Researcher: A phenylalanine sits on a helix at this site, amid leucines and charged side chains. The target is a MarR family EPS-associated transcriptional regulator from an Omnitrophica bacterium.

Target: MIEQAPREEILHIIRHLEDDPAATQRVLSNRLDISLGKTNYLLKELVKKGFIKVQSFSHNSGKLQKVNYLLTKEGFEERLRLTGYFLKAKEEEYNKMKKDWELLTNSPTQYSSSEVEKKPRRLLRLS

Starting nanobody: QVQLVESGGGLVQAEGSLRLSCLVSGDISFWLSMGWYRQAPGKQREFVARIRYDGSTDYADSVRGRFTISKDNSKKTLYLQMGSLQPEDTAVYYCRLVSGDLYWGQGTQVTVSS

This is the structural model for those sequences.
């Protein structure tokens, strides 16, 4: 049974936090063009799953509490998994679009992994 | 137990060069990025340069083309090669490591005289 597909927004939040652990929820909301409420929800979900942790620290003056959203080891492993998942998903999407474009322009398909197995037998004999 | 120790700061004339180093001590099971930040008197700490675990780099616009960040994994050392230095580059330079926790060095002073 296939697990539910991961949300790409989670990958984007993780990538931003890699560069800027001190990013506020408002900054993240603006950079990702998602609502502040959705940003808060996704961050809470990431904390609940153990992919990020919240670390409090003092402002330079020592009067304001600030937080860092720090990627845990599990979060970095999830970051790698999500990258691989979306790489494969985008490659499949690219291949579908490439075939559709080639059909619309009457360009022949250059290569397919299934057809390569059928064709390499003949090519190996010629070589 | 991870510690960052900066070195290489000092006084230099305008248009001069300096190379900052940041030695990482202690065991790190993974790391995401290392970088340099600076804080001039009376100003907030600002980003200078970063190198990520995949080797990609970012630079602040004010230093692009003049500064080069690099890392020597065998020596566990981060470098900032600073060229064409100007008085506006005068600041305390801090090394930062992101690896599940956020680590900062104590800073090294860079002073560029006109």
């Amino acid at each position: 049974m296939i697990e539910q597909a991961p949300r790409e927004e989670i990958l984007h939040i993780i990538r931003h936090l890699e560069d800027d652990p001190a990013a506020t929820q408002r900054v993240l909301s603006n950079r990702l063009d998602i609502s502040l409420g959705k940003t808060n929800y996704l961050l809470k979900e990431l904390v609940k799953k153990g992919f990020i942790k919240v670390q409090s620290f003092s402002h330079n003056s020592g009067k304001l509490q600030k937080v860092n959203y720090l990627l845990t080891k599990e979060g970095f492993e999830e970051r790698l998994r999500l990258t691989g998942y979306f790489l494969k998903a985008k490659e499949e999407e690219y291949n579908k679009m490439k075939k559709d474009w080639e059909l619309l322009t009457n360009s022949p398909t250059q290569y397919s992994s299934s057809e390569v197995e059928k064709k390499p037998r003949r090519l190996l004999r010629l070589s | 137990q991870v510690q960052l120790v900066e070195s290489g700061g000092g006084l230099v004339q305008a248009e001069g060069s300096l190379r900052l180093s940041c030695l990482v001590s202690g065991d790190i099971s993974f790391w995401l990025s290392m970088g340099w930040y600076r804080q001039a008197p009376g100003k907030q700490r600002e980003f200078v340069a970063r190198i990520r675990y995949d080797g990609s780099t970012d630079y602040a616009d004010s230093v692009r083309g003049r500064f080069t960040i690099s890392k020597d994994n065998s020596k566990k050392t981060l470098y900032l090669q600073m060229g064409s230095l100007q008085p506006e580059d005068t600041a305390v330079y801090y090394c930062r490591l992101v690896s599940g926790d956020l680590y900062w060095g104590q800073g090294t002073q860079v002073t560029v005289s006109s």

Modeller: Every structure and binding outcome here is computed rather than measured. Numbering runs sequentially along each chain, not by an antibody scheme.

Researcher: The first round swaps the binder's S to R at position 29 and R to M at position 96. S29 grazes target K73; R96 hydrogen-bonds to target D19's backbone. How does that look for binding?

Modeller: Poor; predicted binding deteriorates sharply. No reliable pose emerges, possibly because methionine cannot make that bond, though the swaps are not separated.

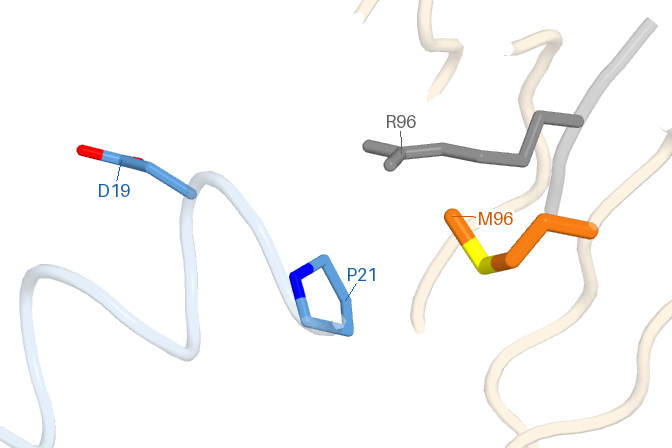
R to M at position 96 near target D19 and P21, with the old side chain gray, the new orange and target residues blue. The close-ups each come from a single predicted structure, whose polar contacts are dashed; the discussion ignores those that don't recur across predictions.

Researcher: True or false: F to L at position 30 with D to E at position 58 strengthens binding. F30, in CDR1, rests against target T72, K73 and F76; D58 has no lasting contact.

Modeller: False; modelled binding gets much weaker, with no dependable placement. Leucine may not replace the ring's broad surface.

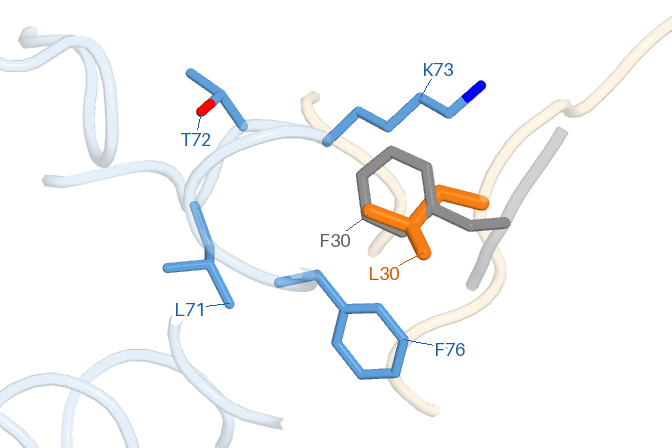
F to L at position 30, near target T72, K73 and F76.

Researcher: Sort F to P at position 30 plus S to I at position 33: stronger, weaker or unchanged. F30 covers that same patch; S33 brushes target E18.

Modeller: A far weaker predicted binder, its pose uncertain. Proline removes the aromatic ring and could distort CDR1, though isoleucine may contribute.

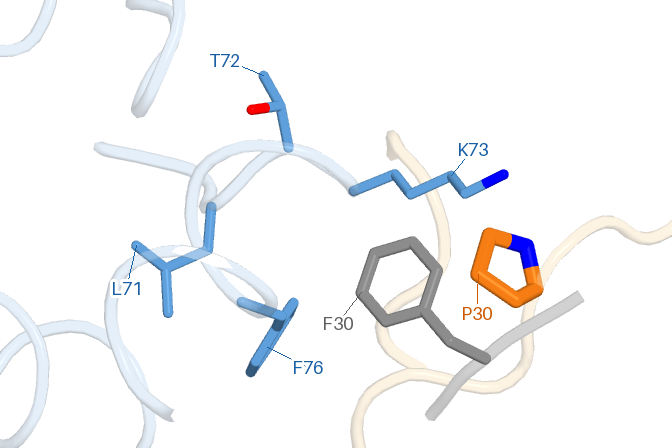
F to P at position 30, near target T72, K73 and F76.

Researcher: In CDR3, V98 lies against target P21, and D101 salt-bridges target K53. Does V to A at position 98 with D to V at position 101 beat the running best?

Modeller: No, predicted affinity is poorer. A98 loses steady contact, V101 only skims target K53 and L70, and binder G100 loses its backbone bond to K53. The loop's overall grip probably loosens.

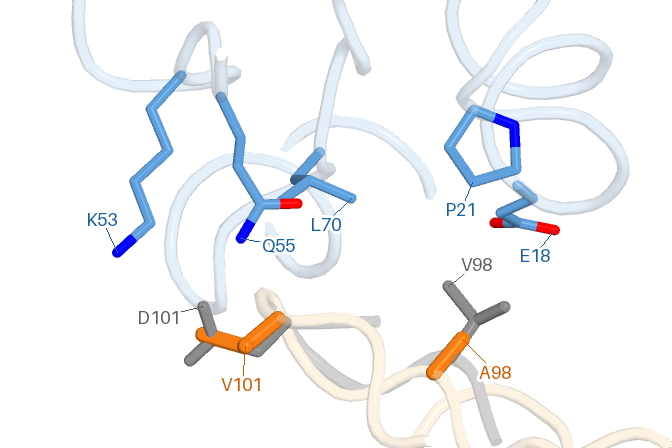
V to A at position 98 and D to V at position 101, near target P21, K53 and L70.

Researcher: Is S to T at position 29, where serine grazes target K73, tolerated?

Modeller: Yes, with computed affinity about unchanged, so the start remains the running best. T29 makes no lasting contact, and binder F30 slips off target F76, apparently at little cost.

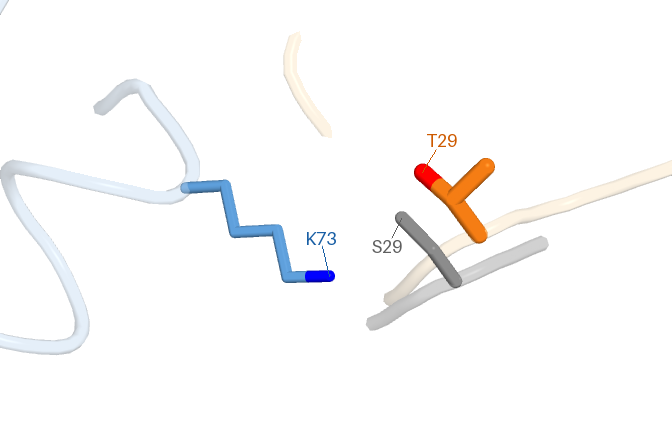
S to T at position 29, near target K73.

Researcher: True or false: S to Q at position 29 with V to R at position 98 would favor binding. The old residues meet target K73 and P21, respectively.

Modeller: False; it is expected to disfavor binding strongly. No convincing complex forms, perhaps because long, charged arginine fits poorly against proline.

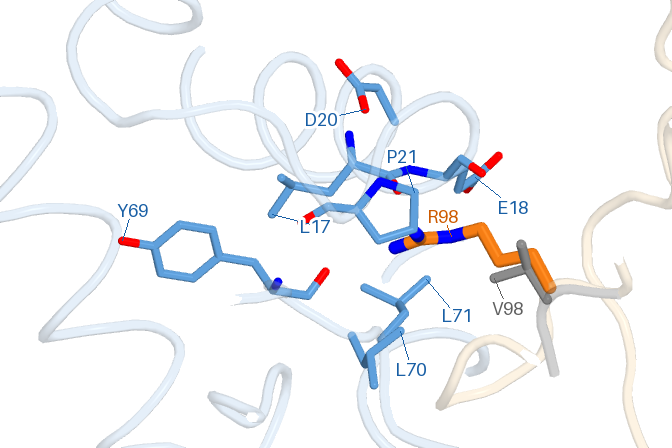
V to R at position 98, overlaid on the earlier pose, near target P21 and L70.

Researcher: How about F to I at position 30 with S to R at position 33? F30 lies on the target's T72, K73 and F76, and S33 skims its E18.

Modeller: Poor; predicted binding falls steeply, leaving no trustworthy pose. Either the lost ring or the added arginine could be responsible.

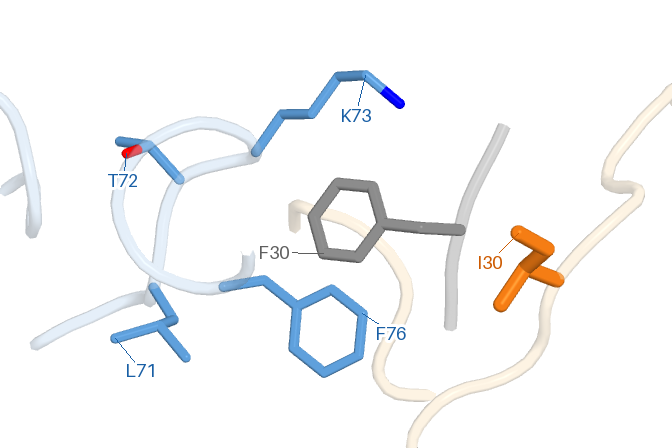
F to I at position 30, overlaid on the earlier pose, near target T72, K73 and F76.

Researcher: True or false: D to Q at position 58 with D to G at position 101 strengthens binding. D58 lacks a steady partner; D101 pairs with target K53.

Modeller: False; modelled binding is essentially unchanged, and neither swap is kept. Q58 brushes target D19, and G101 target L70. The salt bridge seems dispensable.

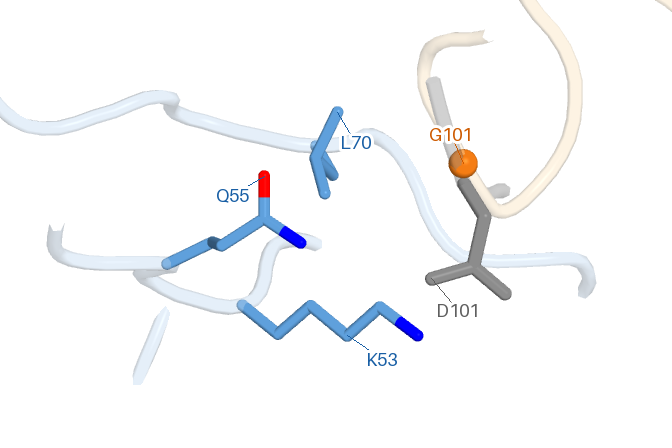
D to G at position 101, near target K53, Q55 and L70.

Researcher: Stronger, weaker or unchanged: R to Q at position 96 with L to N at position 102? R96 bonds to target D19's backbone; L102 leans on target L70.

Modeller: Much weaker in the prediction, with no settled pose. Shortening a hydrogen-bond donor and making a greasy contact polar could both hurt.

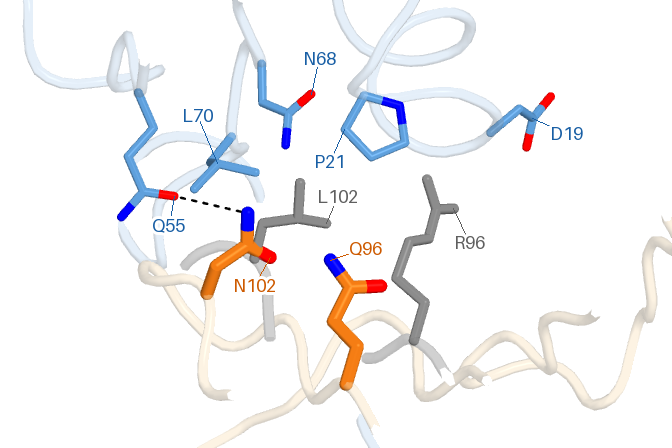
R to Q at position 96 and L to N at position 102, near target D19 and L70.

Researcher: Does R to A at position 96 alone, replacing that partner of target D19, give better affinity?

Modeller: No, far poorer predicted affinity, and no clear placement. Arginine probably steadies this design, through that bond or by supporting CDR3.

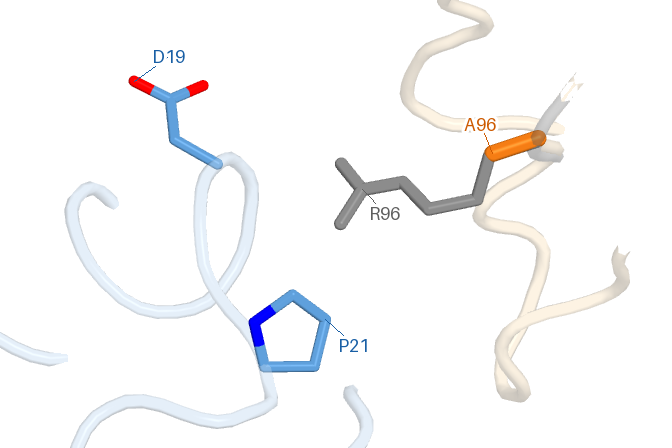
R to A at position 96, overlaid on the earlier pose, near target D19 and P21.

Researcher: Is Y to N at position 53 with G to E at position 100 tolerated? Binder Y53 presses on target F76; G100's backbone bonds to target K53.

Modeller: Yes, and predicted affinity even improves, making this the running best. N53 has no steady contact. E100 keeps the backbone bond, lies against target T72 and K73, and hydrogen-bonds to K73's backbone. Binder L32 and S33 engage target E18, and binder R52 settles against target D19. Glutamate's reach may explain the gain, but neither swap is isolated.

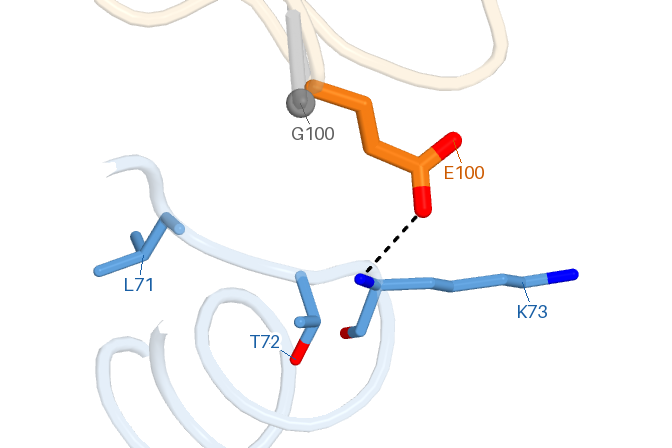
G to E at position 100, near target L71, T72 and K73.

Researcher: True or false: S to Y at position 33 with S to W at position 99 would favor binding. S33 now bonds to target E18's backbone; S99 grazes target L70 and L71.

Modeller: False; it is predicted to disfavor binding heavily. The pose becomes unreliable, and crowding by one of the new rings is only a guess.

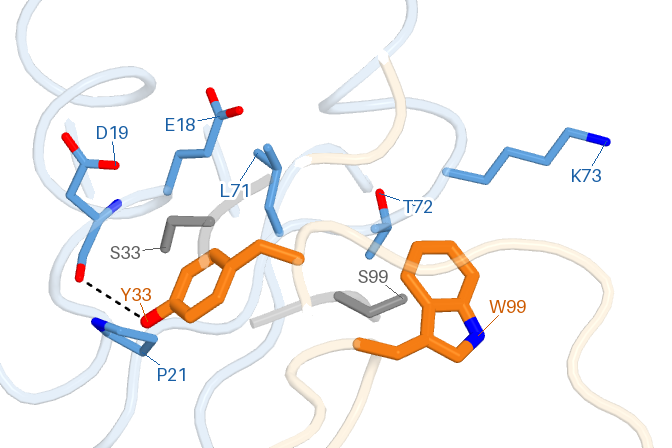
S to Y at position 33 and S to W at position 99, near target E18 and L71.

Researcher: How does F to S at position 30 with S to D at position 99 look? F30 covers the target's F76 patch; S99 skims its L70 and L71.

Modeller: Poor; computed binding deteriorates greatly, without a credible pose. Lost aromatic packing or a charge beside leucines could explain it.

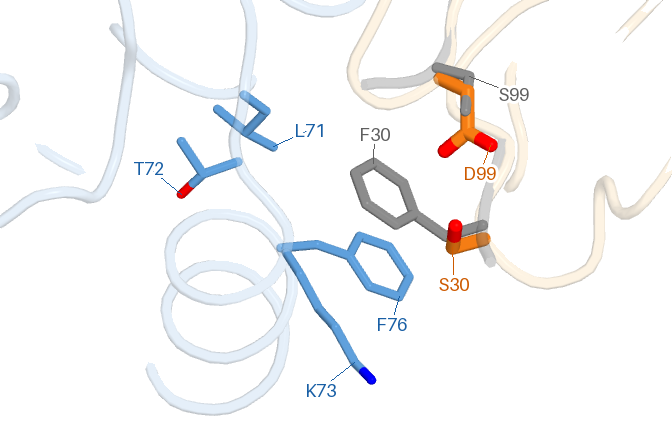
F to S at position 30 and S to D at position 99, overlaid on the earlier pose, near target L71 and F76.

Researcher: True or false: D to Y at position 54, where aspartate just reaches target R15, strengthens binding.

Modeller: True, predicted binding improves, and the swap is kept. Y54 hydrogen-bonds to target E18 and R79 and nestles against E18 and F76. A ring with a hydroxyl likely suits this mixed surface, outweighing the loss of the contacts recently gained by binder L32, S33 and R52.

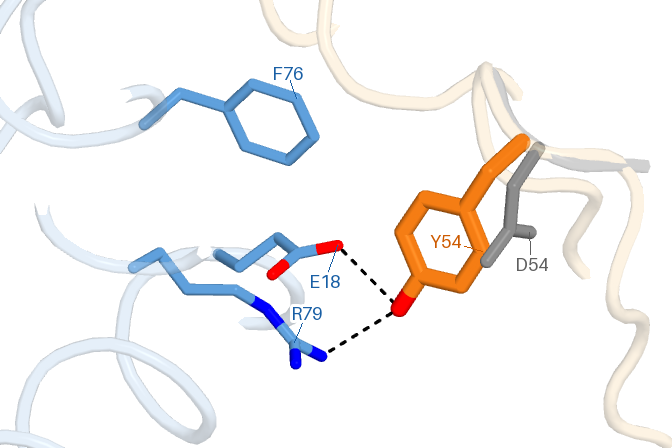
D to Y at position 54, with the old binder overlaid on the new pose, near target E18, F76 and R79.

Researcher: Stronger, weaker or unchanged: F to S at position 30 with R to Y at position 96? The old residues hold the target's F76 patch and D19 backbone.

Modeller: A much weaker binder, as modelled, with no assured pose. Both changes may remove support that Y54 cannot replace.

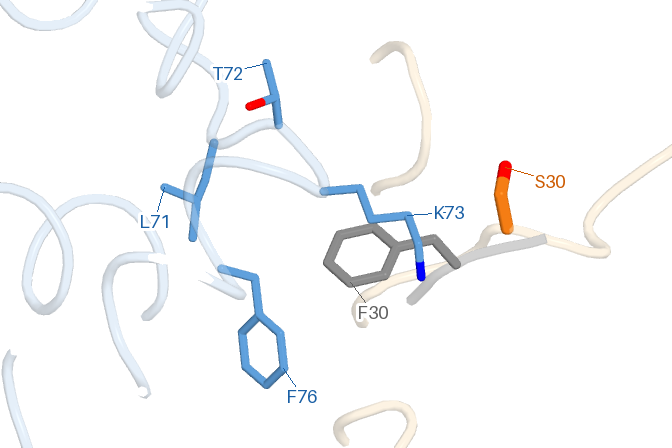
F to S at position 30, near target T72, K73 and F76.

Researcher: R52, in CDR2, salt-bridges target D19. Does R to Q at position 52 improve on the running best?

Modeller: No, predicted affinity is far poorer. Q52 still hydrogen-bonds to D19, but the charge pairing goes, as does binder Y54's packing against target E18. This acidic patch appears to want a positive partner.

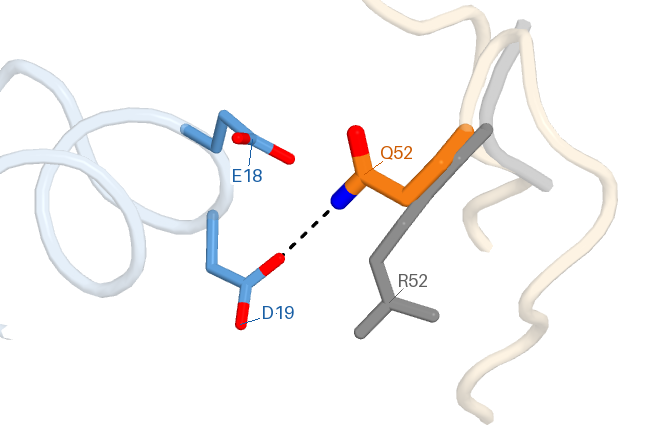
R to Q at position 52, near target E18 and D19.

Researcher: Is S to W at position 33 with R to K at position 52 tolerated? S33 brushes target E18; R52 pairs with target D19.

Modeller: Yes, and computed affinity even improves, so both carry forward. W33 hydrogen-bonds to E18's backbone, while K52 salt-bridges both E18 and D19, despite nearing target R79's like charge. Binder E100 gains packing on target T72, and L102 on target N68 and L70. Binder R96 loses its D19 bond, and Y54 and V98 their packing on E18 and P21. Engaging both acids plausibly helps, though the credit cannot be divided.

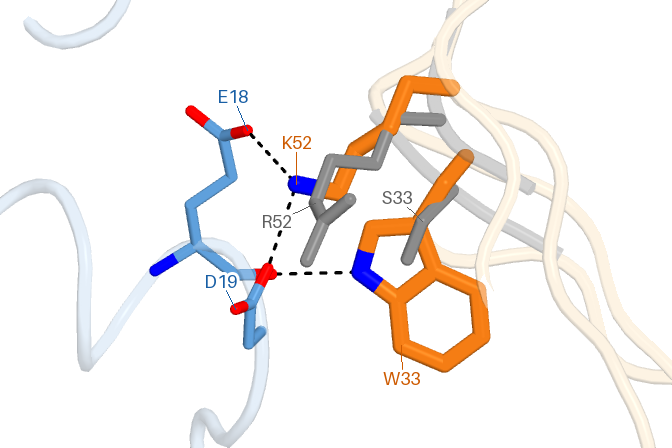
S to W at position 33 and R to K at position 52, near target E18 and D19.

Researcher: True or false: S to I at position 99 with L to Y at position 102 would favor binding. S99 grazes target L70 and L71; L102 rests on target N68 and L70.

Modeller: False; binding is expected to suffer badly. I99 merely brushes target L71, Y102 only skims target Q55 and N68, and binder F30 loses its packing on target T72. Tyrosine may fit less snugly than leucine, though isoleucine could share the blame.

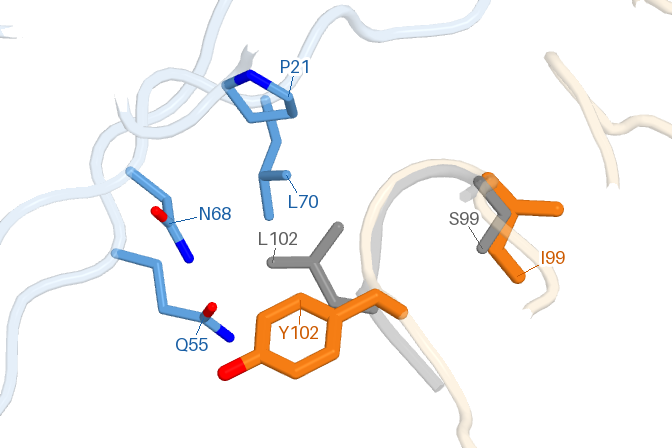
S to I at position 99 and L to Y at position 102, near target Q55, N68 and L70.

Researcher: Which design is best overall?

Modeller: The one carrying W33, K52, N53, Y54 and E100. It is predicted to bind far better than the start, with moderate confidence in its interface.

Final design: QVQLVESGGGLVQAEGSLRLSCLVSGDISFWLWMGWYRQAPGKQREFVARIKNYGSTDYADSVRGRFTISKDNSKKTLYLQMGSLQPEDTAVYYCRLVSEDLYWGQGTQVTVSS

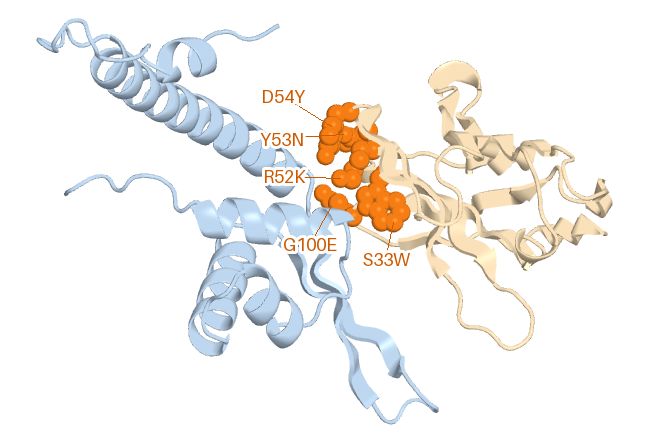
The final complex, target pale blue and binder pale orange, with side chains that differ from the start as orange spheres.

Researcher: What does this target want from a binder?

Modeller: The predictions favor a positive side chain at binder position 52 facing target E18 and D19, with donors such as W33 and R50 reaching their backbones. Around target F76 they favor aromatic F30, nonpolar L32, and Y54, which also bonds to target E18 and R79. In CDR3 they favor E100 against target K53, T72 and K73, and leucine at 102 on target L70.

They argue against neutralizing position 52 or replacing R96, although the final contacts do not explain that arginine's role. Replacing F30, V98, S99 or L102 also fares poorly, but always alongside another swap, so those warnings are less certain.